# Shaping a nanobody against an XRE family regulator

We start with a 121-residue nanobody and its target, an XRE family transcriptional regulator from Burkholderiales.

Starting nanobody: QVQLVESGGGLVQAGGSLRLSCAASGYISSFPILGWFRQAPGKEREGVAAMFNRNGRLLYADSVKGRFTISRDKGKNTVYLQMDSLKPEDTATYYCAAITRSSGGGAIRHWGQGTQVTVSS

Target: MREKRRATTLTRARAFGQRASDVRVDWFRLLDQLKDEGYSLYDVSFFTEIPKSTLIGYKNGSQPPYHQGLCLVQFWAEATGNGIADVPTVNQFSFMA

In silico complex, binder last:
């Protein structure tokens, strides 16, 4: 049951008064999780209608516009069986290893 | 356990039509996504058409829009791909796919053995 204790990372950040702008979707990890589930970037491109070249950009740090980000998160949740609250996140100021 | 068997492939002249069928041994209505994929020799597998069961949304590859139609039989475990105005570029092995969830949070994908479609010029 992998969704237990980390299912609320983004929700927990908002509950503790952290700004939403300080926590962002980790698009690399999201796309990497889809790859681990057997979805190539071709597959993701097909299901989200986002060009493959654009998805490569998101994997490399480009930020999707809201609509495409929503499509990616919705597909990710459907394809992996995770809830939206389980979406991988990164704090944009927390880049220390 | 779900098994998928494709049928309806064959040799057809350009401009012709074929209807592919995918019979499932399990309940396909429980799958979030049903779809058709294809792979030509030496090329990557590509999505052709998909159906999202929750909202009924249909997706098509740009190369087949207006020519191909995905559907399913109400009350049967069968998914169809109607292929009209076929082109030699549509020549490929076509696979039916059903995407499911598991209690472990991962999706389980089921693939058929494939059916060959060959479009002659």
């Amino acid at each position: 049951m992998r969704e237990k204790r980390r299912a609320t990372t983004l929700t927990r950040a908002r509950a503790f008064g952290q700004r939403a702008s300080d926590v962002r979707v980790d698009w690399f990890r999201l796309l990497d999780q889809l790859k681990d589930e057997g979805y190539s970037l071709y597959d993701v491109s097909f299901f989200t209608e986002i060009p493959k070249s654009t998805l490569i950009g998101y994997k490399n740090g480009s930020q999707p516009p809201y609509h495409q980000g929503l499509c990616l998160v919705q597909f990710w949740a459907e394809a992996t069986g995770n809830g939206i609250a389980d979406v991988p996140t990164v704090n944009q100021f927390s880049f220390m290893a | 356990q779900v098994q998928l068997v494709e049928s309806g492939g064959g040799l057809v002249q350009a401009g012709g039509s074929l209807r592919l069928s995918c019979a499932a041994s399990g309940y396909i209505s429980s799958f979030p996504i049903l779809g058709w994929f294809r792979q030509a020799p030496g090329k990557e597998r590509e999505g052709v058409a998909a159906m999202f069961n929750r909202n009924g949304r249909l997706l098509y590859a740009d190369s087949v829009k207006g020519r191909f139609t995905i559907s399913r039989d109400k009350g049967k475990n069968t998914v169809y791909l109607q292929m009209d105005s076929l082109k030699p570029e549509d020549t490929a092995t076509y696979y039916c796919a059903a995407i499911t969830r598991s209690s472990g949070g991962g999706a389980i994908r089921h693939w058929g053995q494939g059916t060959q479609v060959t479009v002659s010029s």

Every structure and binding effect here is predicted by computation, and none is measured in a laboratory. Numbering runs sequentially along each chain rather than by an antibody scheme.

The binder sits across a hydrophobic patch on the target's helices. Its I33 (CDR1), F37 (framework), A50, F52 and L59 (CDR2), and I99 (CDR3) gather around target F47. At the rim, binder R45, R54 and R57 form salt bridges with target D43, E78 and E49, respectively, while the CDR3 backbone hydrogen-bonds to target E37, A79 and T80.

Each step changes the template, meaning the best design so far, and is judged against it.

## 1. S102G, I108H and R109L

Suppose we pass over S102G, I108H and R109L. Would we miss a better binder? Yes, this variant is predicted to bind better, and it becomes the template.

Binder R109 lies against target Y39, hydrogen-bonds to the G38 backbone and pairs with D43. Leucine keeps only the Y39 contact, a reasonable match for a nonpolar side chain. Binder H108 now grazes target E37, while position 102 still has no steady partner. Elsewhere, binder A107 gains a backbone hydrogen bond with target T80, and binder F52 eases off target F47. No single change can claim the gain.

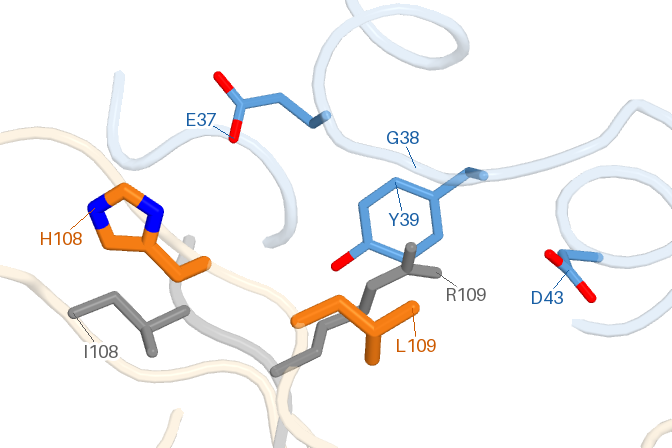
R109L and I108H, with old side chains in gray, new ones in orange, and target E37, G38, Y39 and D43 in blue. The close-ups each come from a single predicted structure, whose polar contacts are dashed; the text counts only contacts that most of the models share.

## 2. R54S, I99A and A107F

Do R54S, I99A and A107F leave binding intact? No, predicted binding suffers badly, and the template stays.

In the template, R54 pairs with target E78, I99 contacts target Y39 and A79, and A107 lies against target T80. The variant cannot be placed reliably, so we can only infer the cause: a lost charge, a cavity left by alanine, or crowding by phenylalanine.

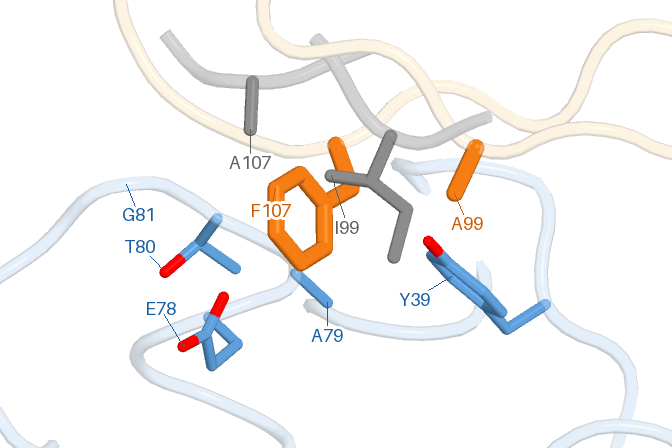
A107F and I99A beside target Y39, E78, A79, T80 and G81.

## 3. P32A, L59Q and L109M

How would binding shift with P32A, L59Q and L109M? It is predicted to weaken, so we keep the template.

Binder P32 rests on target E78, L59 on target F47 and E49, and L109 on target Y39. Polar glutamine may cover the target's F47 ring less well than leucine, but the new contacts are uncertain and any of the three could be responsible.

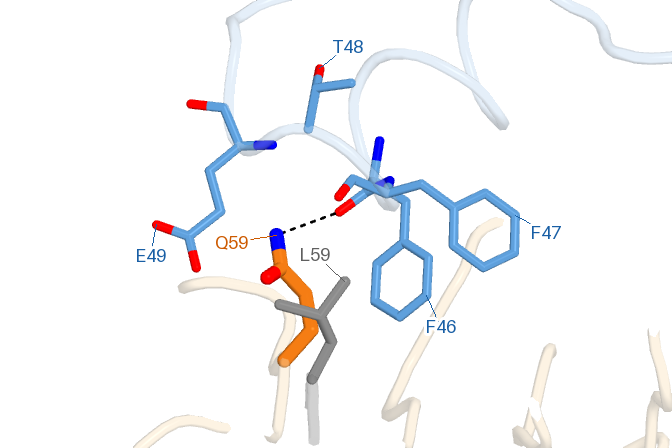
L59Q beside target F46, F47, T48 and E49.

## 4. I33L

A quick check on I33L: gain, loss or wash? A predicted loss, and isoleucine stays.

Binder I33 fits against target F47, F75 and E78. Leucine is just as large and similarly hydrophobic, but branches one carbon farther from the backbone. No dependable bound arrangement emerges for it, which suggests that shape matters here.

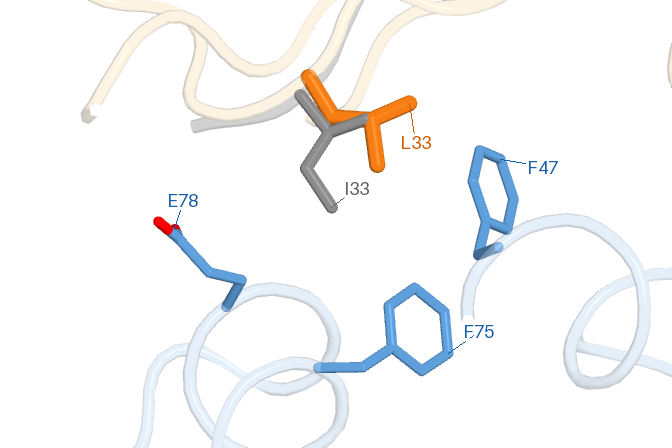
I33L beside target F47, F75 and E78.

## 5. R101Y

Does the R101Y variant gain or lose affinity? It loses a great deal of predicted affinity and is set aside.

Binder R101 only brushes target G81, and the tyrosine variant's placement is unresolved. So light a contact does not explain so large a loss.

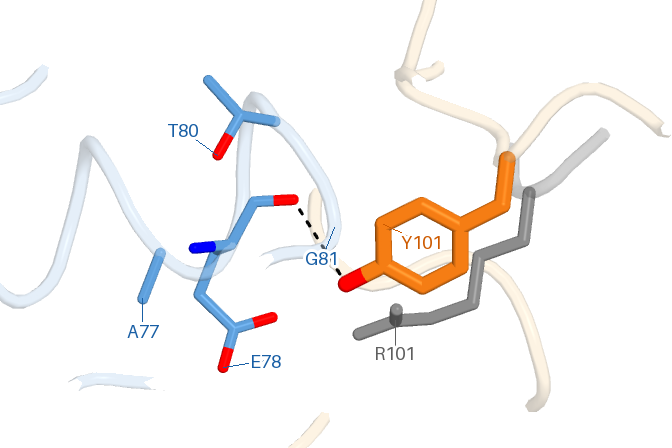
R101Y with target A77, E78, T80 and G81.

## 6. F52N

If we drop F52N from the panel, do we miss a better binder? No, computed binding declines sharply, so we drop it.

Binder F52 makes only glancing contact with target F47, and the variant has no trustworthy placement. Perhaps the ring supports neighboring binder side chains in a way that small, polar asparagine cannot.

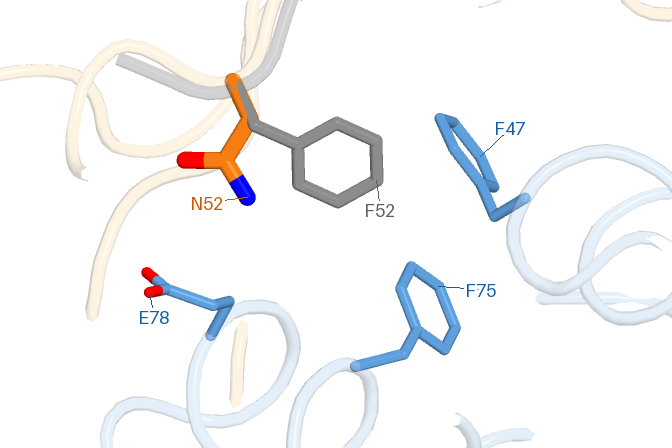
F52N, laid onto the template's pose, with target F47, F75 and E78.

## 7. I33M, R101A and L109I

Does binding survive I33M, R101A and L109I? It is predicted to be severely impaired, and the template stands.

These changes alter the binder's contacts with target F47, F75 and E78 (position 33), G81 (101) and Y39 (109), and what replaces them is unclear. Positions 33 and 101 are each sensitive alone, making them suspects, though this step isolates neither.

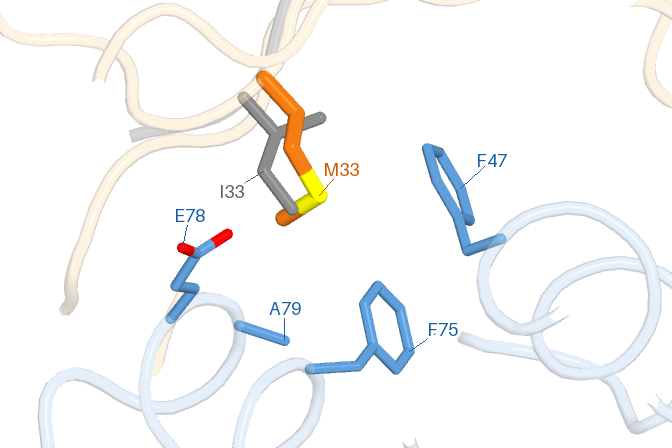
I33M beside target F47, F75, E78 and A79.

## 8. P32R

What happens to binding if the binder takes on P32R? It is expected to strengthen, and R32 enters the template.

Proline simply rests against target E78, whereas arginine forms a salt bridge with it. That charge pairing plausibly accounts for the gain, even though binder I99 loses contact with target A79.

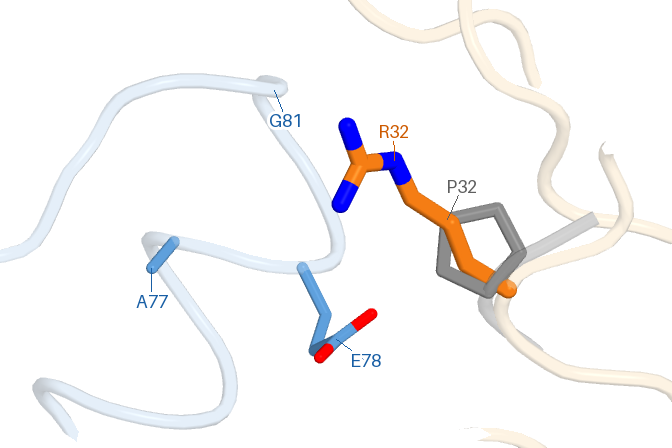
P32R beside target A77, E78 and G81.

## 9. R32Y, L59P and L109V

Gain, loss or wash for R32Y, L59P and L109V? A large predicted loss, so none is kept.

With the variant's position uncertain, we reason from the template. Tyrosine cannot keep the salt bridge to target E78. Proline may distort the strand that presents L59 to target F46, F47 and E49, and valine may fall short of target Y39.

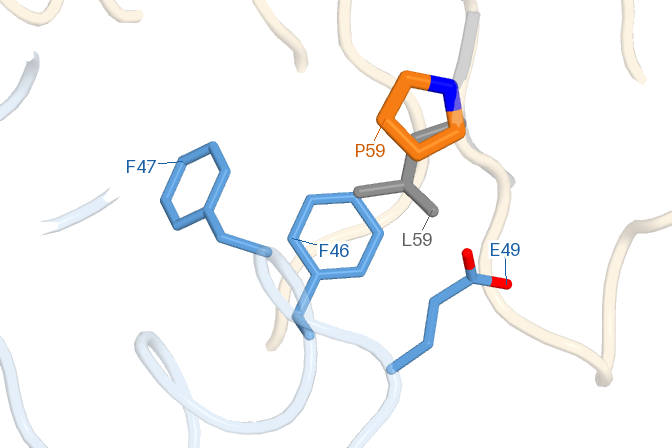
L59P, laid onto the template's pose, with target F46, F47 and E49.

## 10. G106S, A107S and L109E

Is affinity gained or lost with G106S, A107S and L109E? Much of the modelled affinity is lost, and the template is unchanged.

Binder G106 skims target T80 and G81, A107 bonds to the target's T80 backbone, and L109 covers target Y39. The new contacts cannot be read reliably. Glutamate at 109 could be repelled by target D43, though the serines may share the blame.

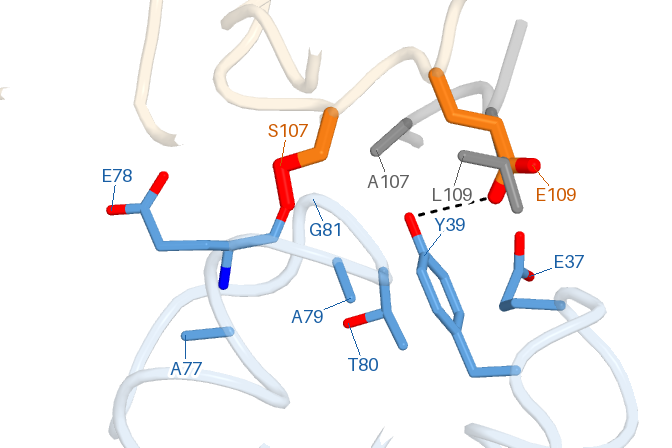
A107S and L109E with target residues including E37, Y39, A79 and T80.

## 11. R32P, I99V and L109M

Would skipping R32P, I99V and L109M cost us a better binder? No, predicted binding falls steeply, and we leave them behind.

Restoring proline gives up the salt bridge to target E78, while the other changes reshape two side chains that meet target Y39. Disturbing both areas may be too much, but there is no reliable complex to confirm it.

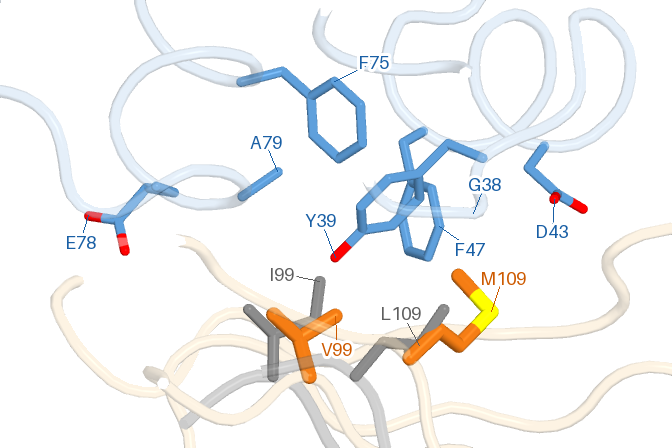
L109M and I99V with target residues including Y39, D43, F47 and A79.

## 12. T100I

Does T100I leave binding intact? Yes, and it improves predicted binding, so I100 joins the template.

Neither threonine nor isoleucine touches the target steadily, so contacts do not explain this. An effect on the shape of CDR3 is one possibility.

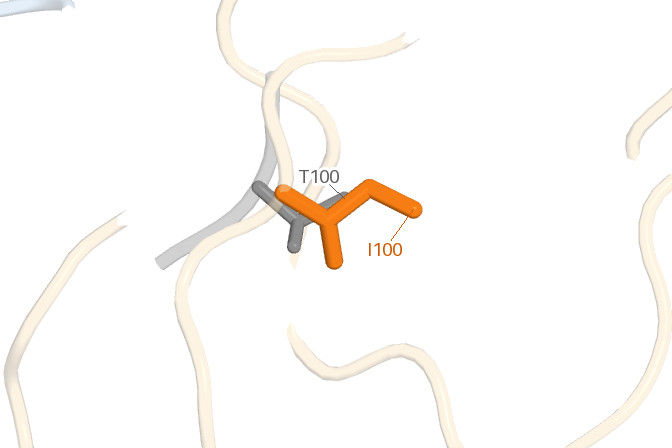
T100I, with no target residue close enough to draw.

## 13. G106R

Which way would G106R move binding? Toward a stronger predicted hold, and we carry R106 forward.

Arginine, like glycine, only grazes target T80 and G81. Its positive charge may suit this acidic face of the target, but no new contact demonstrates that.

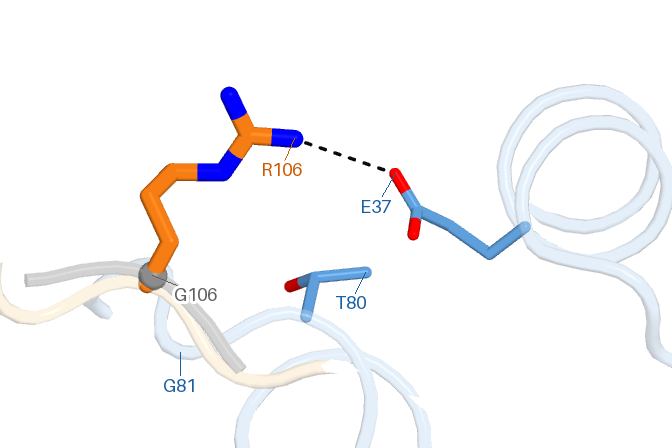
G106R with target E37, T80 and G81.

## 14. N55S

Is N55S a gain, a loss or a wash? A wash in the prediction, so the template keeps N55.

Both side chains are small and polar, and neither has a lasting contact with the target, which fits the lack of effect.

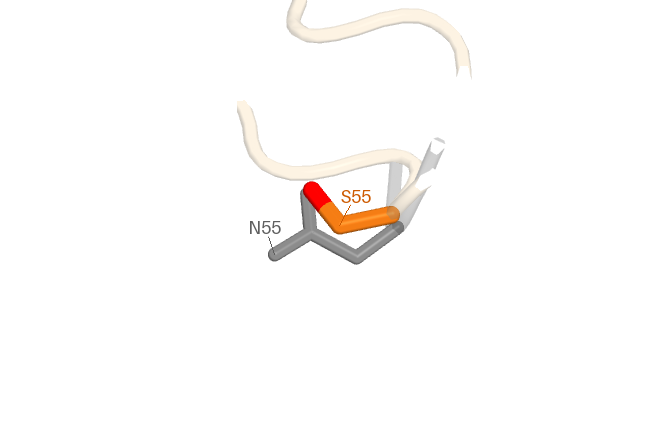
N55S, with no target residue near enough to show.

## 15. I33V

Does I33V gain or lose affinity? Predicted affinity drops heavily, and I33 remains.

In this template, isoleucine touches both target F47 and F75. Valine, one carbon smaller, reaches only F47. Taken with I33L, this suggests that the site needs both isoleucine's reach and its branching.

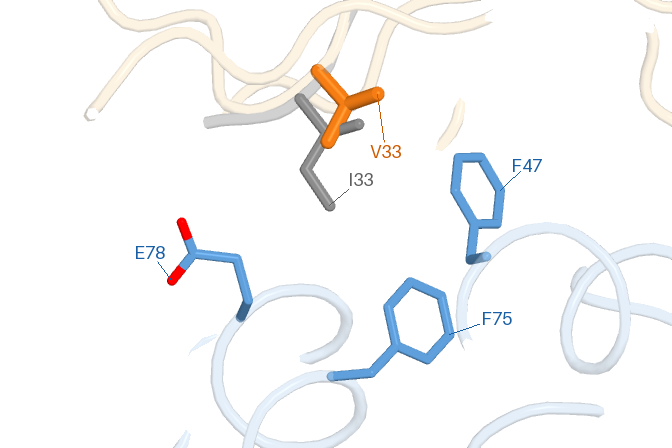
I33V beside target F47, F75 and E78.

## 16. R54I

Say we leave out R54I. Have we missed a better binder? No, it is predicted to bind about the same, and R54 stays.

The salt bridge to target E78 gives way to a faint touch from isoleucine. Binder R32 also pairs with E78 in the template, which may make this bridge dispensable.

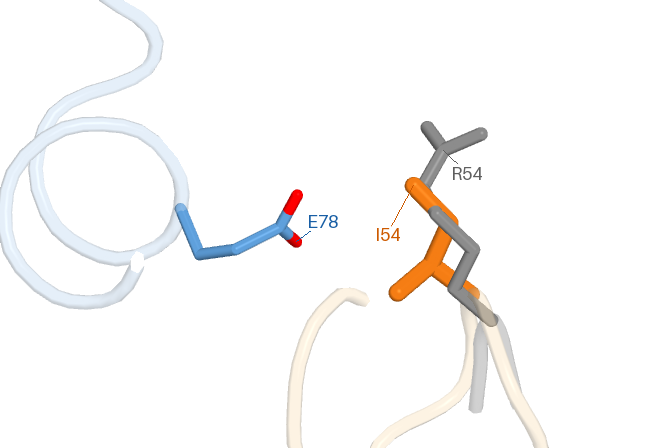
R54I beside target E78.

## 17. G105Y

Does binding hold up under G105Y? No, it is predicted to be much weaker, so glycine stays.

Either residue only brushes target G81, and the losses appear elsewhere. Binder R32 loses a hydrogen bond to the target's E78 backbone, and binder F37 loses contact with target D43. Glycine may permit a loop shape that seats the whole binder better.

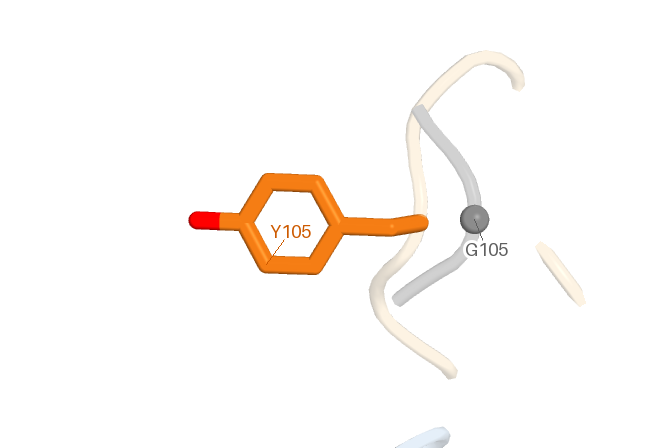
G105Y, with no target residue close enough to draw.

## 18. R32Q, L59I and L109I

How would binding respond to R32Q, L59I and L109I? It is predicted to strengthen, and all three enter the template.

Binder Q32 still rests against target E78, without arginine's salt bridge or hydrogen bond. I59 keeps target F46 and F47 but releases E49, and I109 stays on target Y39. Binder R101 gains a hydrogen bond to the target's G81 backbone. A better hydrophobic fit may outweigh the lost charge pair, but we cannot separate the three changes.

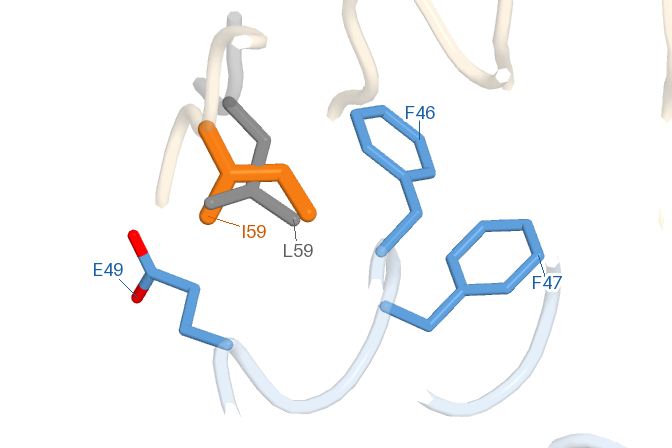
L59I beside target F46, F47 and E49.

## What this target wants

Step 18 gives the best design overall, predicted to bind far better than the start. It carries P32Q, L59I, T100I, S102G, G106R, I108H and R109I.

Final nanobody: QVQLVESGGGLVQAGGSLRLSCAASGYISSFQILGWFRQAPGKEREGVAAMFNRNGRLIYADSVKGRFTISRDKGKNTVYLQMDSLKPEDTATYYCAAIIRGSGGRAHIHWGQGTQVTVSS

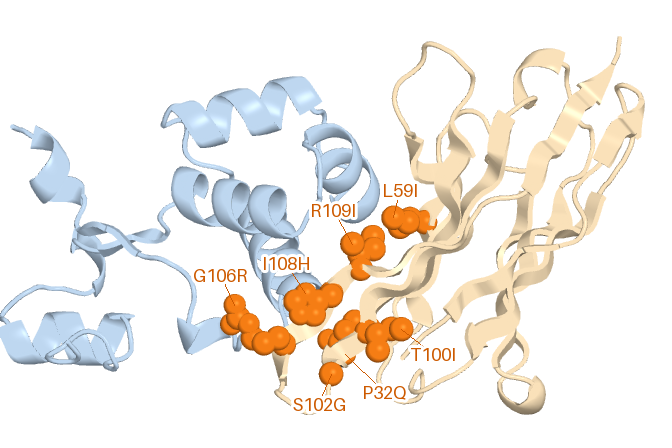
The final complex, with the target pale blue, the binder pale orange, and side chains that differ from the start as orange spheres.

The predictions favor a closely fitted hydrophobic center. In the confidently modelled final interface, binder I33 spans target F47 and F75. Binder F37, A50 and I59 cover target F46 and F47, with F52 also on F47, while binder I99 and I109 meet target Y39.

Around that center, they favor polar and positive partners. Binder R45, R54 and R57 pair with target D43, E78 and E49, though R54 appears replaceable. Binder R101, R106 and H108 hydrogen-bond to target G81, N82 and E37, respectively, and the A107 backbone bonds to target T80. At binder position 32, arginine improves on proline, and glutamine serves alongside I59 and I109.

The predictions argue against even conservative swaps at binder I33, against asparagine at 52, and against tyrosine at 101 or 105. They favor keeping F52, R101 and G105, however slight their contacts may look.